Side-chain requirements for a minibinder against a 2Fe-2S cluster binding domain

A surface made of glycine-rich loops poses an awkward chemical problem, because it offers much exposed backbone and few large side chains for a partner to grip. The site studied here, on a 2Fe-2S iron-sulfur cluster binding domain-containing protein from Eubacteriales, was of this kind. One loop segment was rich in glycine and cysteine, and a second carried mostly basic and polar residues. The binder was a helical protein of 66 residues. All structures were predicted, and every statement about binding rests on a computed assessment of their interfaces, not on measurement.

Target sequence: MNDYRITDGATGEAFLCHSDENLLAAMRRSGKGPIKTGCFGGGCGVCKVRISDGRYHVFKKMSRAHISPEEEEQSIVLACCVKPLSNITLIKA

Starting binder sequence: QKKKVKKAKKEYKKFIKKNKNKIEKNGLEEMVRSMWDNLEYYEKNGEDEDLAVEYFEDFKKFIRSL

Predicted complex (target, then binder):
Amino acid sequence: MNDYRITDGATGEAFLCHSDENLLAAMRRSGKGPIKTGCFGGGCGVCKVRISDGRYHVFKKMSRAHISPEEEEQSIVLACCVKPLSNITLIKA
Amino acid sequence: QKKKVKKAKKEYKKFIKKNKNKIEKNGLEEMVRSMWDNLEYYEKNGEDEDLAVEYFEDFKKFIRSL
């Protein structure tokens, strides 16, 4: 299991995220970060962010009401639906 | 119109009314609006009703946990 650094692109502050942990859960565990807390289910759209650098995989279907295919192509995701494959830089979408 | 999502929308209204104080206390107004938009999207598009119901069930589980 790897730990990756997830960096807030606006502030430079970071939190650690396990490779098998979604980005929202990791931020909540660390107690700080830029992601709005959503319902963790992929349907509410509140945890929407842009990944400006890094690799990730989408492990849970993201609601098309909130993430269009075009947005997904631009690395706009729901943080509760993705897990890191590298260190990541994120900003608000 | 698909029955599952229409039924979920009716249940949603009751659920929000029952949990109004919890929603306000935790500042969840944006989440509540977004979940309604989610249900409306899947009702209009008529695809993936089971997925829409799953999103709503996860939402209820989250609210109940607060």

The starting design met the target with its second and third helices. On helix 2, E30 formed a salt bridge with target K36, while M31, S34 and M35 gathered around target C44, and N38, Y41 and Y42 reached the target stretch from S63 to A65. On helix 3, L51 lay against target K61, and Y55, D58 and F62 covered the target loop from C39 to G43. Each mutant was made from, and compared with, the best design up to that point, called the reference.

The mutant Y41F+Y42F+Y55L+F62M was predicted to bind more weakly than the starting design. In that design, binder Y42 hydrogen-bonded to the backbone of target R64, and Y55 to the backbone of target K61 and S63. The substitutions removed three hydroxyl groups and two aromatic rings. No reliable pose emerged, and the cost could not be assigned to any one change.

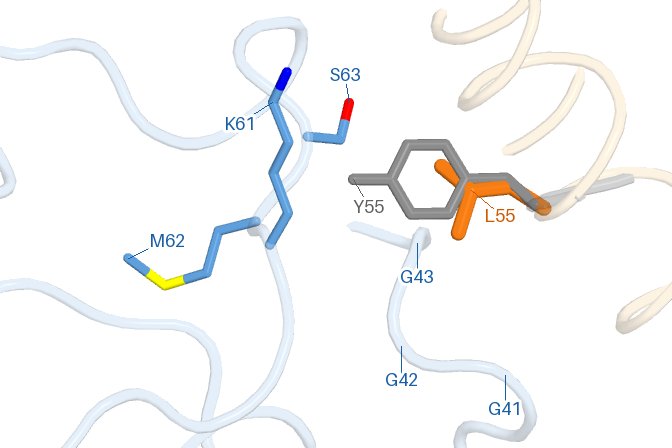
Y55L beside target G41 to G43 and K61 to S63, with the old side chain in gray, the new one in orange and target residues in blue. Only one of the repeated predictions is pictured each time, with dashes for its possible hydrogen bonds; only those that persist from model to model count as bonds in the text.

For N38F+Y42H+Y55D+F62Y, predicted binding was weaker. A large ring replaced binder N38, which had hydrogen-bonded to target S63, and a short carboxylate replaced the ring of Y55, which had covered target G41 to G43. Crowding at the first position and lost surface at the second were both plausible, but the mutant could not be placed with confidence and neither was tested alone here.

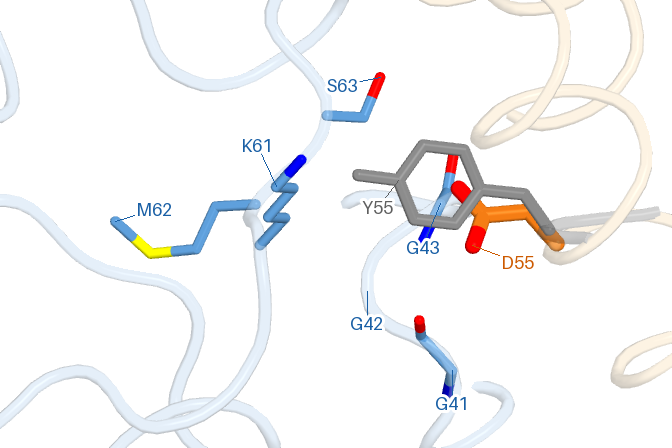
Y55D, laid onto the earlier design's pose, with target G41 to G43 and K61 to S63.

N38S was predicted to improve binding and became the reference. The asparagine on helix 2 had rested against target G43 and A65 and hydrogen-bonded to S63. Serine kept a bond to S63 and added others to target H66 and the backbone of G43. Binder Y42 also gained contact with target S63, although M35 lost contact with target C44. The shorter side chain probably set its polar group at a better distance from these closely spaced partners.

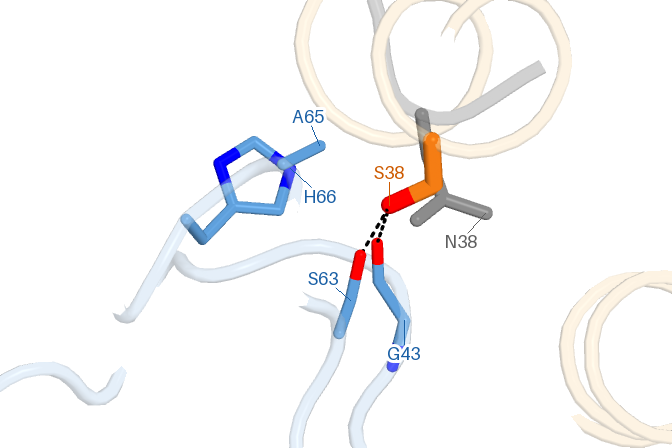
N38S with target G43, S63, A65 and H66.

S38I+Y41E+Y55L+F62Y was predicted to bind far worse. Isoleucine could not make the side-chain hydrogen bonds of binder S38, and glutamate lacked the ring that Y41 had laid against target R64 and A65. Position 55 lost its ring as well, and position 62 gained a hydroxyl. Without a trustworthy model of the complex, these effects could not be separated.

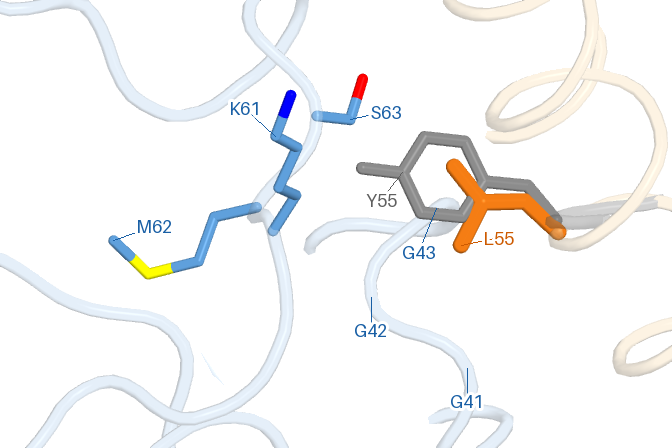
Y55L, superimposed on the earlier design's pose, with target G41 to G43 and K61 to S63.

With Y55F, the binder was predicted to bind more tightly, and the substitution was kept. This helix 3 position gave up its hydrogen bonds to the backbone of target K61 and S63, along with its contact with G41. The phenyl ring stayed against target G42, G43 and S63 and now also packed against K61 and M62. A flat ring can lie close to glycine backbone, and the hydroxyl's bonds may not have repaid the cost of shedding water from it.

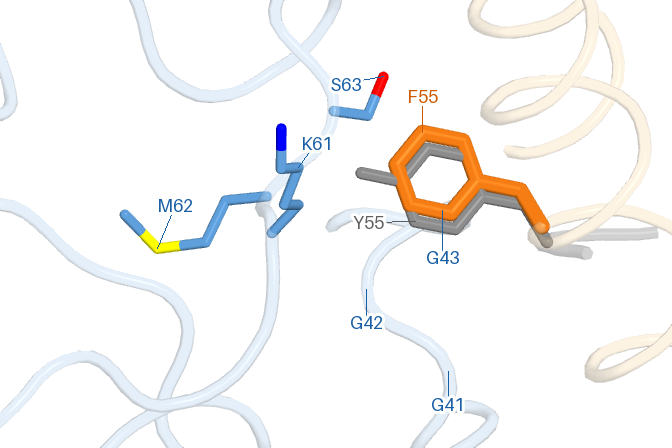
Y55F with target G41 to G43 and K61 to S63.

The combination M31I+S34E+Y41E+L51D was predicted to impair binding severely. In the reference, binder M31 spanned target G38, C39, C44 and V46, and S34 sat directly against C44. The mutant put a branched side chain and a long acid in their places, plus two acids where Y41 and L51 had touched target R64 and K61. It yielded no dependable pose, so complementary charge was apparently not enough to offset the changes as a group.

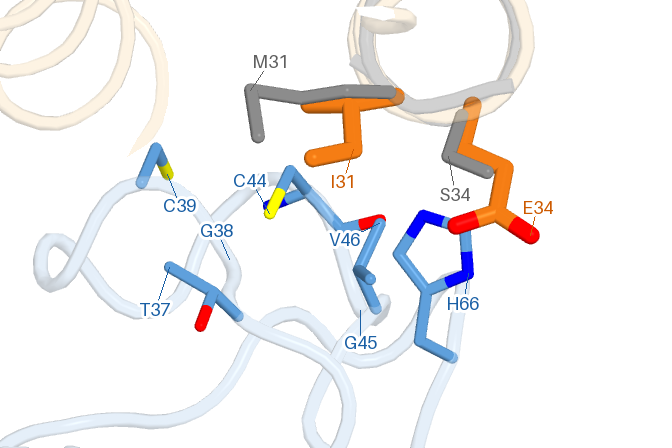
M31I and S34E, laid onto the earlier design's pose, with target T37 to C39, C44 to V46 and H66.

F55W was predicted to bind worse. The indole kept the contacts with target G42, G43, M62 and S63 and gained a hydrogen bond to the backbone of G41, but no longer touched K61. Elsewhere, binder S34 lost its bond to the backbone of target C44, Y42 left target S63, and D58 left target G41. These scattered losses suggested that the larger ring displaced its neighbours, at a cost that the new bond did not cover.

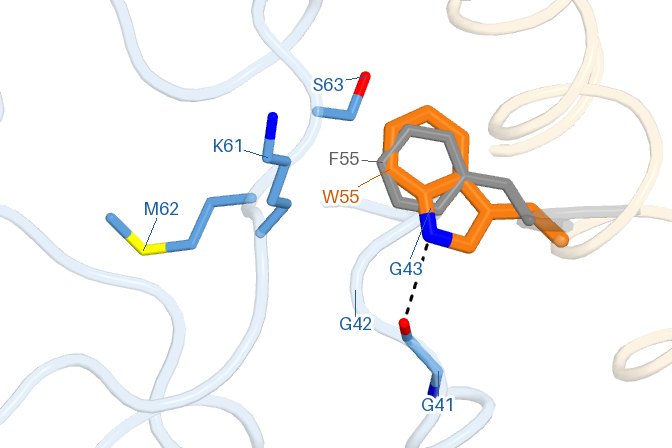
F55W with target G41 to G43 and K61 to S63.

Predicted binding was much weaker for M31E+Y41E+Y42F+F62Y. A carboxylate at binder position 31 would have faced the largely nonpolar patch around target C39, C44 and V46, and F42 could not hydrogen-bond to the backbone of target R64. Both were reasonable suspects, but positions 41 and 62 had changed too, and the prediction settled on no clear arrangement.

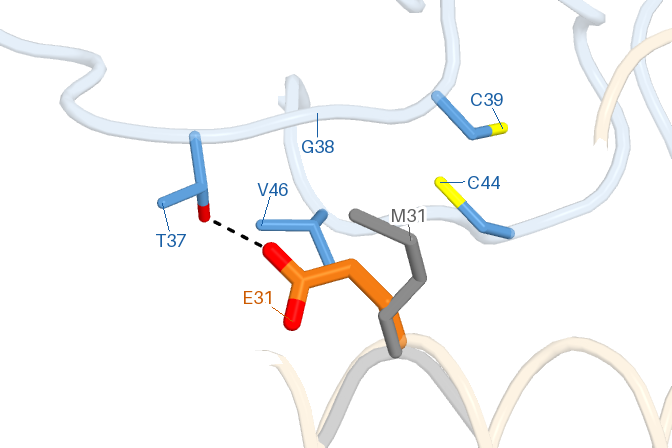
M31E with target T37 to C39, C44 and V46.

On its own, M31F was predicted to bind more weakly. The ring retained target G38, C39 and V46 and reached T37, but lost C44. Binder E30 exchanged its salt bridge with target K36 for contact with V46, S34 lost its bond to the backbone of target C44, and F62 left target F40. Hydrophobicity alone thus seemed insufficient here, and the slender, flexible methionine probably followed the loop surface better than a rigid ring.

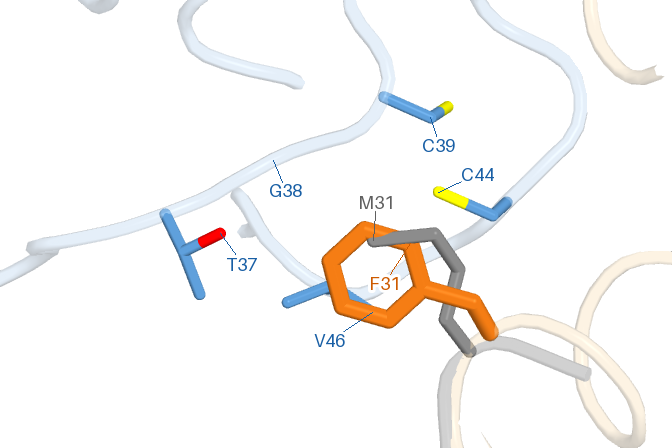
M31F with target T37 to C39, C44 and V46.

S34G was predicted to bind better and was carried forward. Serine at this helix 2 position had touched target C44 and hydrogen-bonded to its backbone. Glycine gave up both interactions and kept only the bond from its own backbone to target H66, while binder E30 gained contact with target V46. Glycine usually destabilizes a helix, so the gain suggested that room for the target loop was worth more here than a side-chain hydrogen bond.

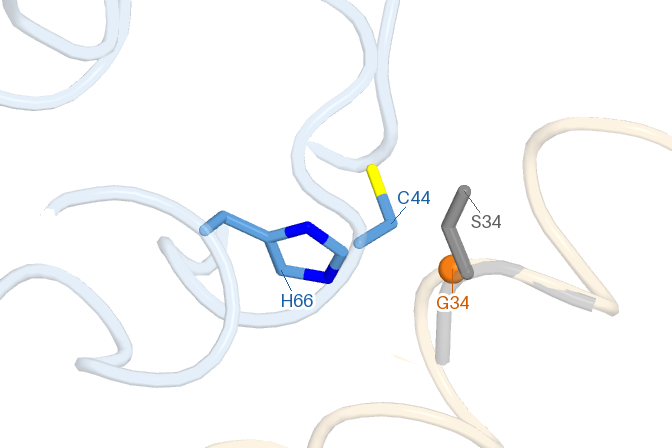
S34G with target C44 and H66.

Y12F left predicted binding essentially unchanged and was not retained. The position lay on binder helix 1, where neither ring made a lasting contact with the target, so the hydroxyl had no interface role to lose.

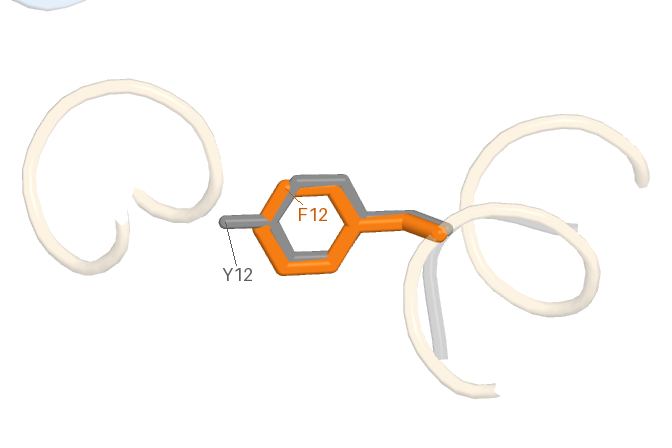
Y12F, with no target residue close enough to be drawn.

M31I+Y41K+Y42Q+F62A was predicted to bind far more weakly. It replaced the binder methionine that lay against target C39 and C44 and removed three aromatic rings, those of Y41 and Y42 beside target S63 to A65 and that of F62 against target C39 and F40. The loss of so much packing surface was a likely cause, although no convincing pose was available to show which part mattered.

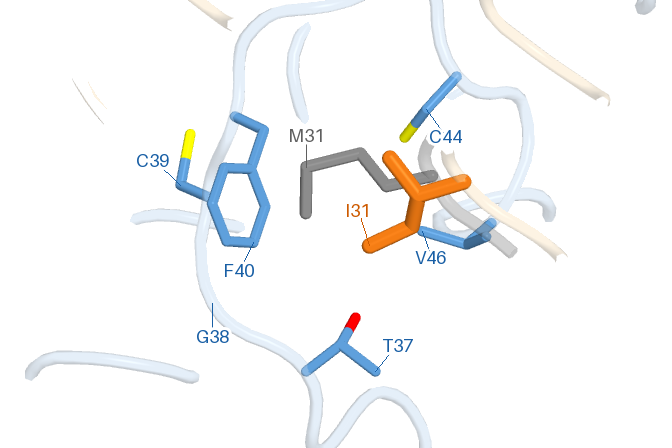
M31I with target T37 to F40, C44 and V46.

The single substitution F55D was predicted to impair binding greatly. Phenylalanine had bridged the two target segments, touching G42 and G43 on one side and K61 to S63 on the other, and with aspartate the binder could no longer be positioned reliably. A short, charged side chain presumably could not fill this space and was costly to bury, even with target lysines nearby.

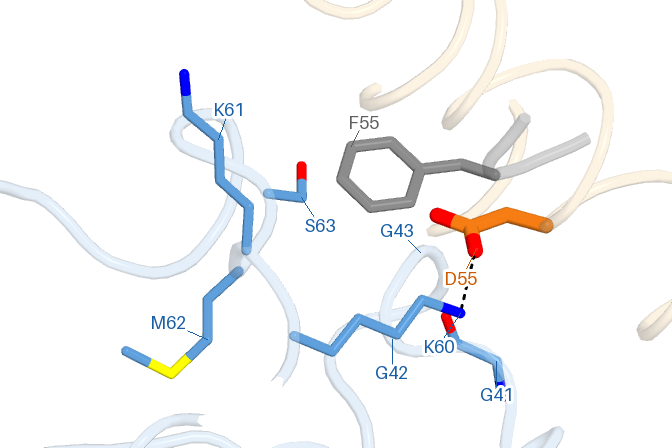
F55D with target G41 to G43 and K60 to S63.

K20R was predicted to bind about as well as the reference, which stayed in place. The exchange preserved a positive charge on binder helix 1, and neither side chain engaged the target consistently.

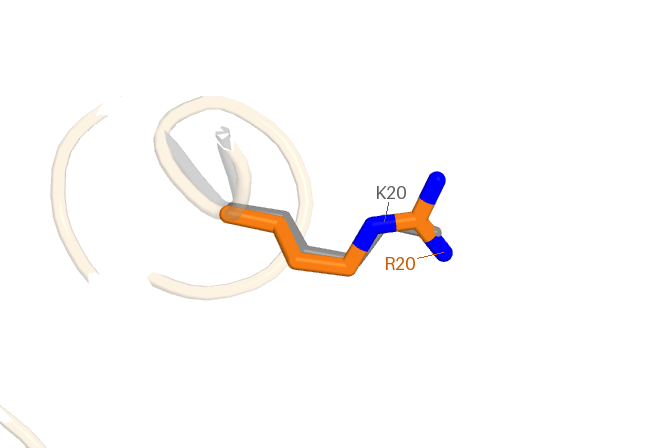
K20R, with no target residue within drawing distance.

For N21K, predicted binding was much the same, and the substitution was set aside. It added a charge to helix 1, but the lysine, like the asparagine before it, found no stable partner on the target.

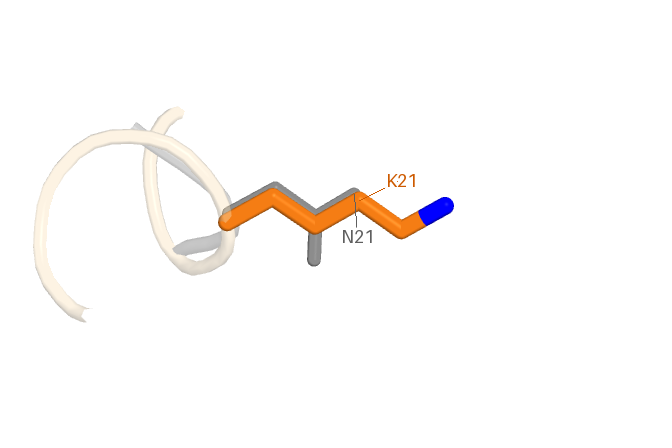
N21K, with no target residue near enough to show.

G34I was predicted to bind much worse. Binder G34 had interacted only through its backbone, with target H66, and the isoleucine mutant gave no credible pose. A bulky, branched side chain probably collided with the target loop around C44. Predicted binding at this position thus fell with increasing size, from glycine through serine to isoleucine.

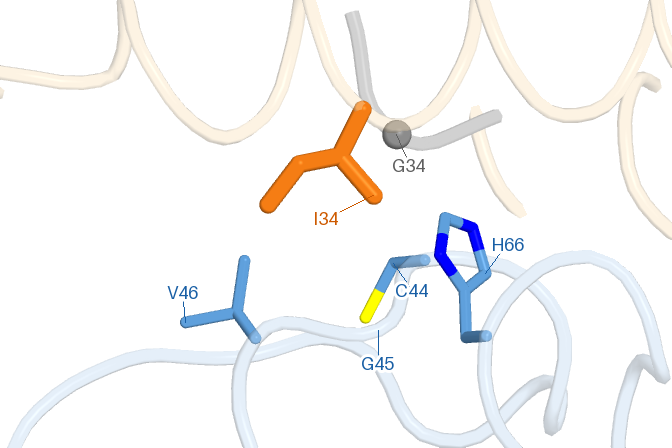
G34I with target C44 to V46 and H66.

K2R+D37K+E43D+L66Q was predicted to bind more tightly and became the reference. Binder positions 2, 43 and 66 made no persistent target contact before or after. On helix 2, D37 had only grazed target A65 and H66, whereas the longer lysine packed against H66. Meanwhile binder S38 lost its hydrogen bond to that histidine, and F59 lost a contact with target C39. D37K was the only substitution at the interface, but it was not tested alone, and the contacts did not clearly explain the gain.

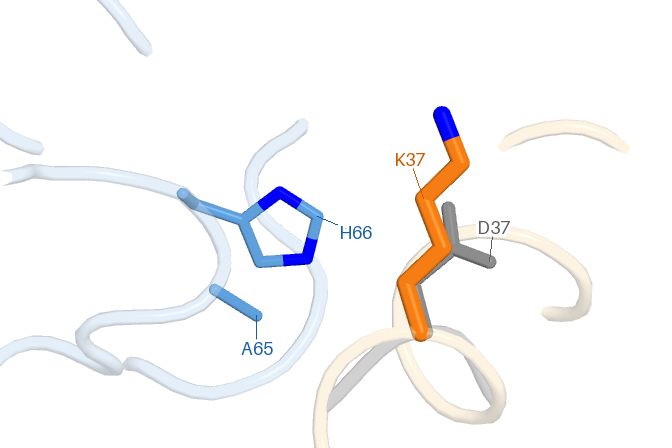
D37K with target A65 and H66.

This design was the best overall, combining K2R+S34G+D37K+S38 with E43D+Y55F+L66Q, where S38 came from the earlier N38S. Its interface was modelled with confidence, and it was predicted to bind far more tightly than the starting design.

Final binder sequence: QRKKVKKAKKEYKKFIKKNKNKIEKNGLEEMVRGMWKSLEYYDKNGEDEDLAVEFFEDFKKFIRSQ

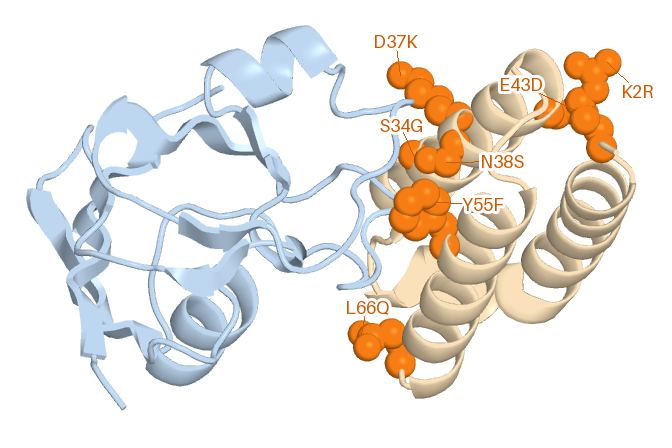
The whole final complex, with the target in pale blue, the binder in pale orange and the side chains that differ from the start as orange spheres.

Taken together, the predictions favored small residues where helix 2 ran closest to the target: glycine at binder position 34, near target C44 and H66, and serine at 38, hydrogen-bonded to target G43 and S63. At position 55 they favored a plain phenyl ring between the two target segments, ahead of tyrosine, tryptophan and especially aspartate. At position 31 they preferred flexible methionine to phenylalanine against target G38, C39 and C44.

The binder's Y41, Y42 and L51 along target K61 to A65, and its F62 against target C39 and F40, appeared worth keeping, although they were only ever replaced in groups. Charged binder residues completed the final model, with E30 and D58 forming salt bridges to target K36 and K60, and K37 resting on target H66. The helix 1 substitutions made little predicted difference. The predictions argued against bulk at position 34, a rigid ring at 31, an oversized or acidic residue at 55, and judging a substitution by its hydrogen bonds ahead of its fit.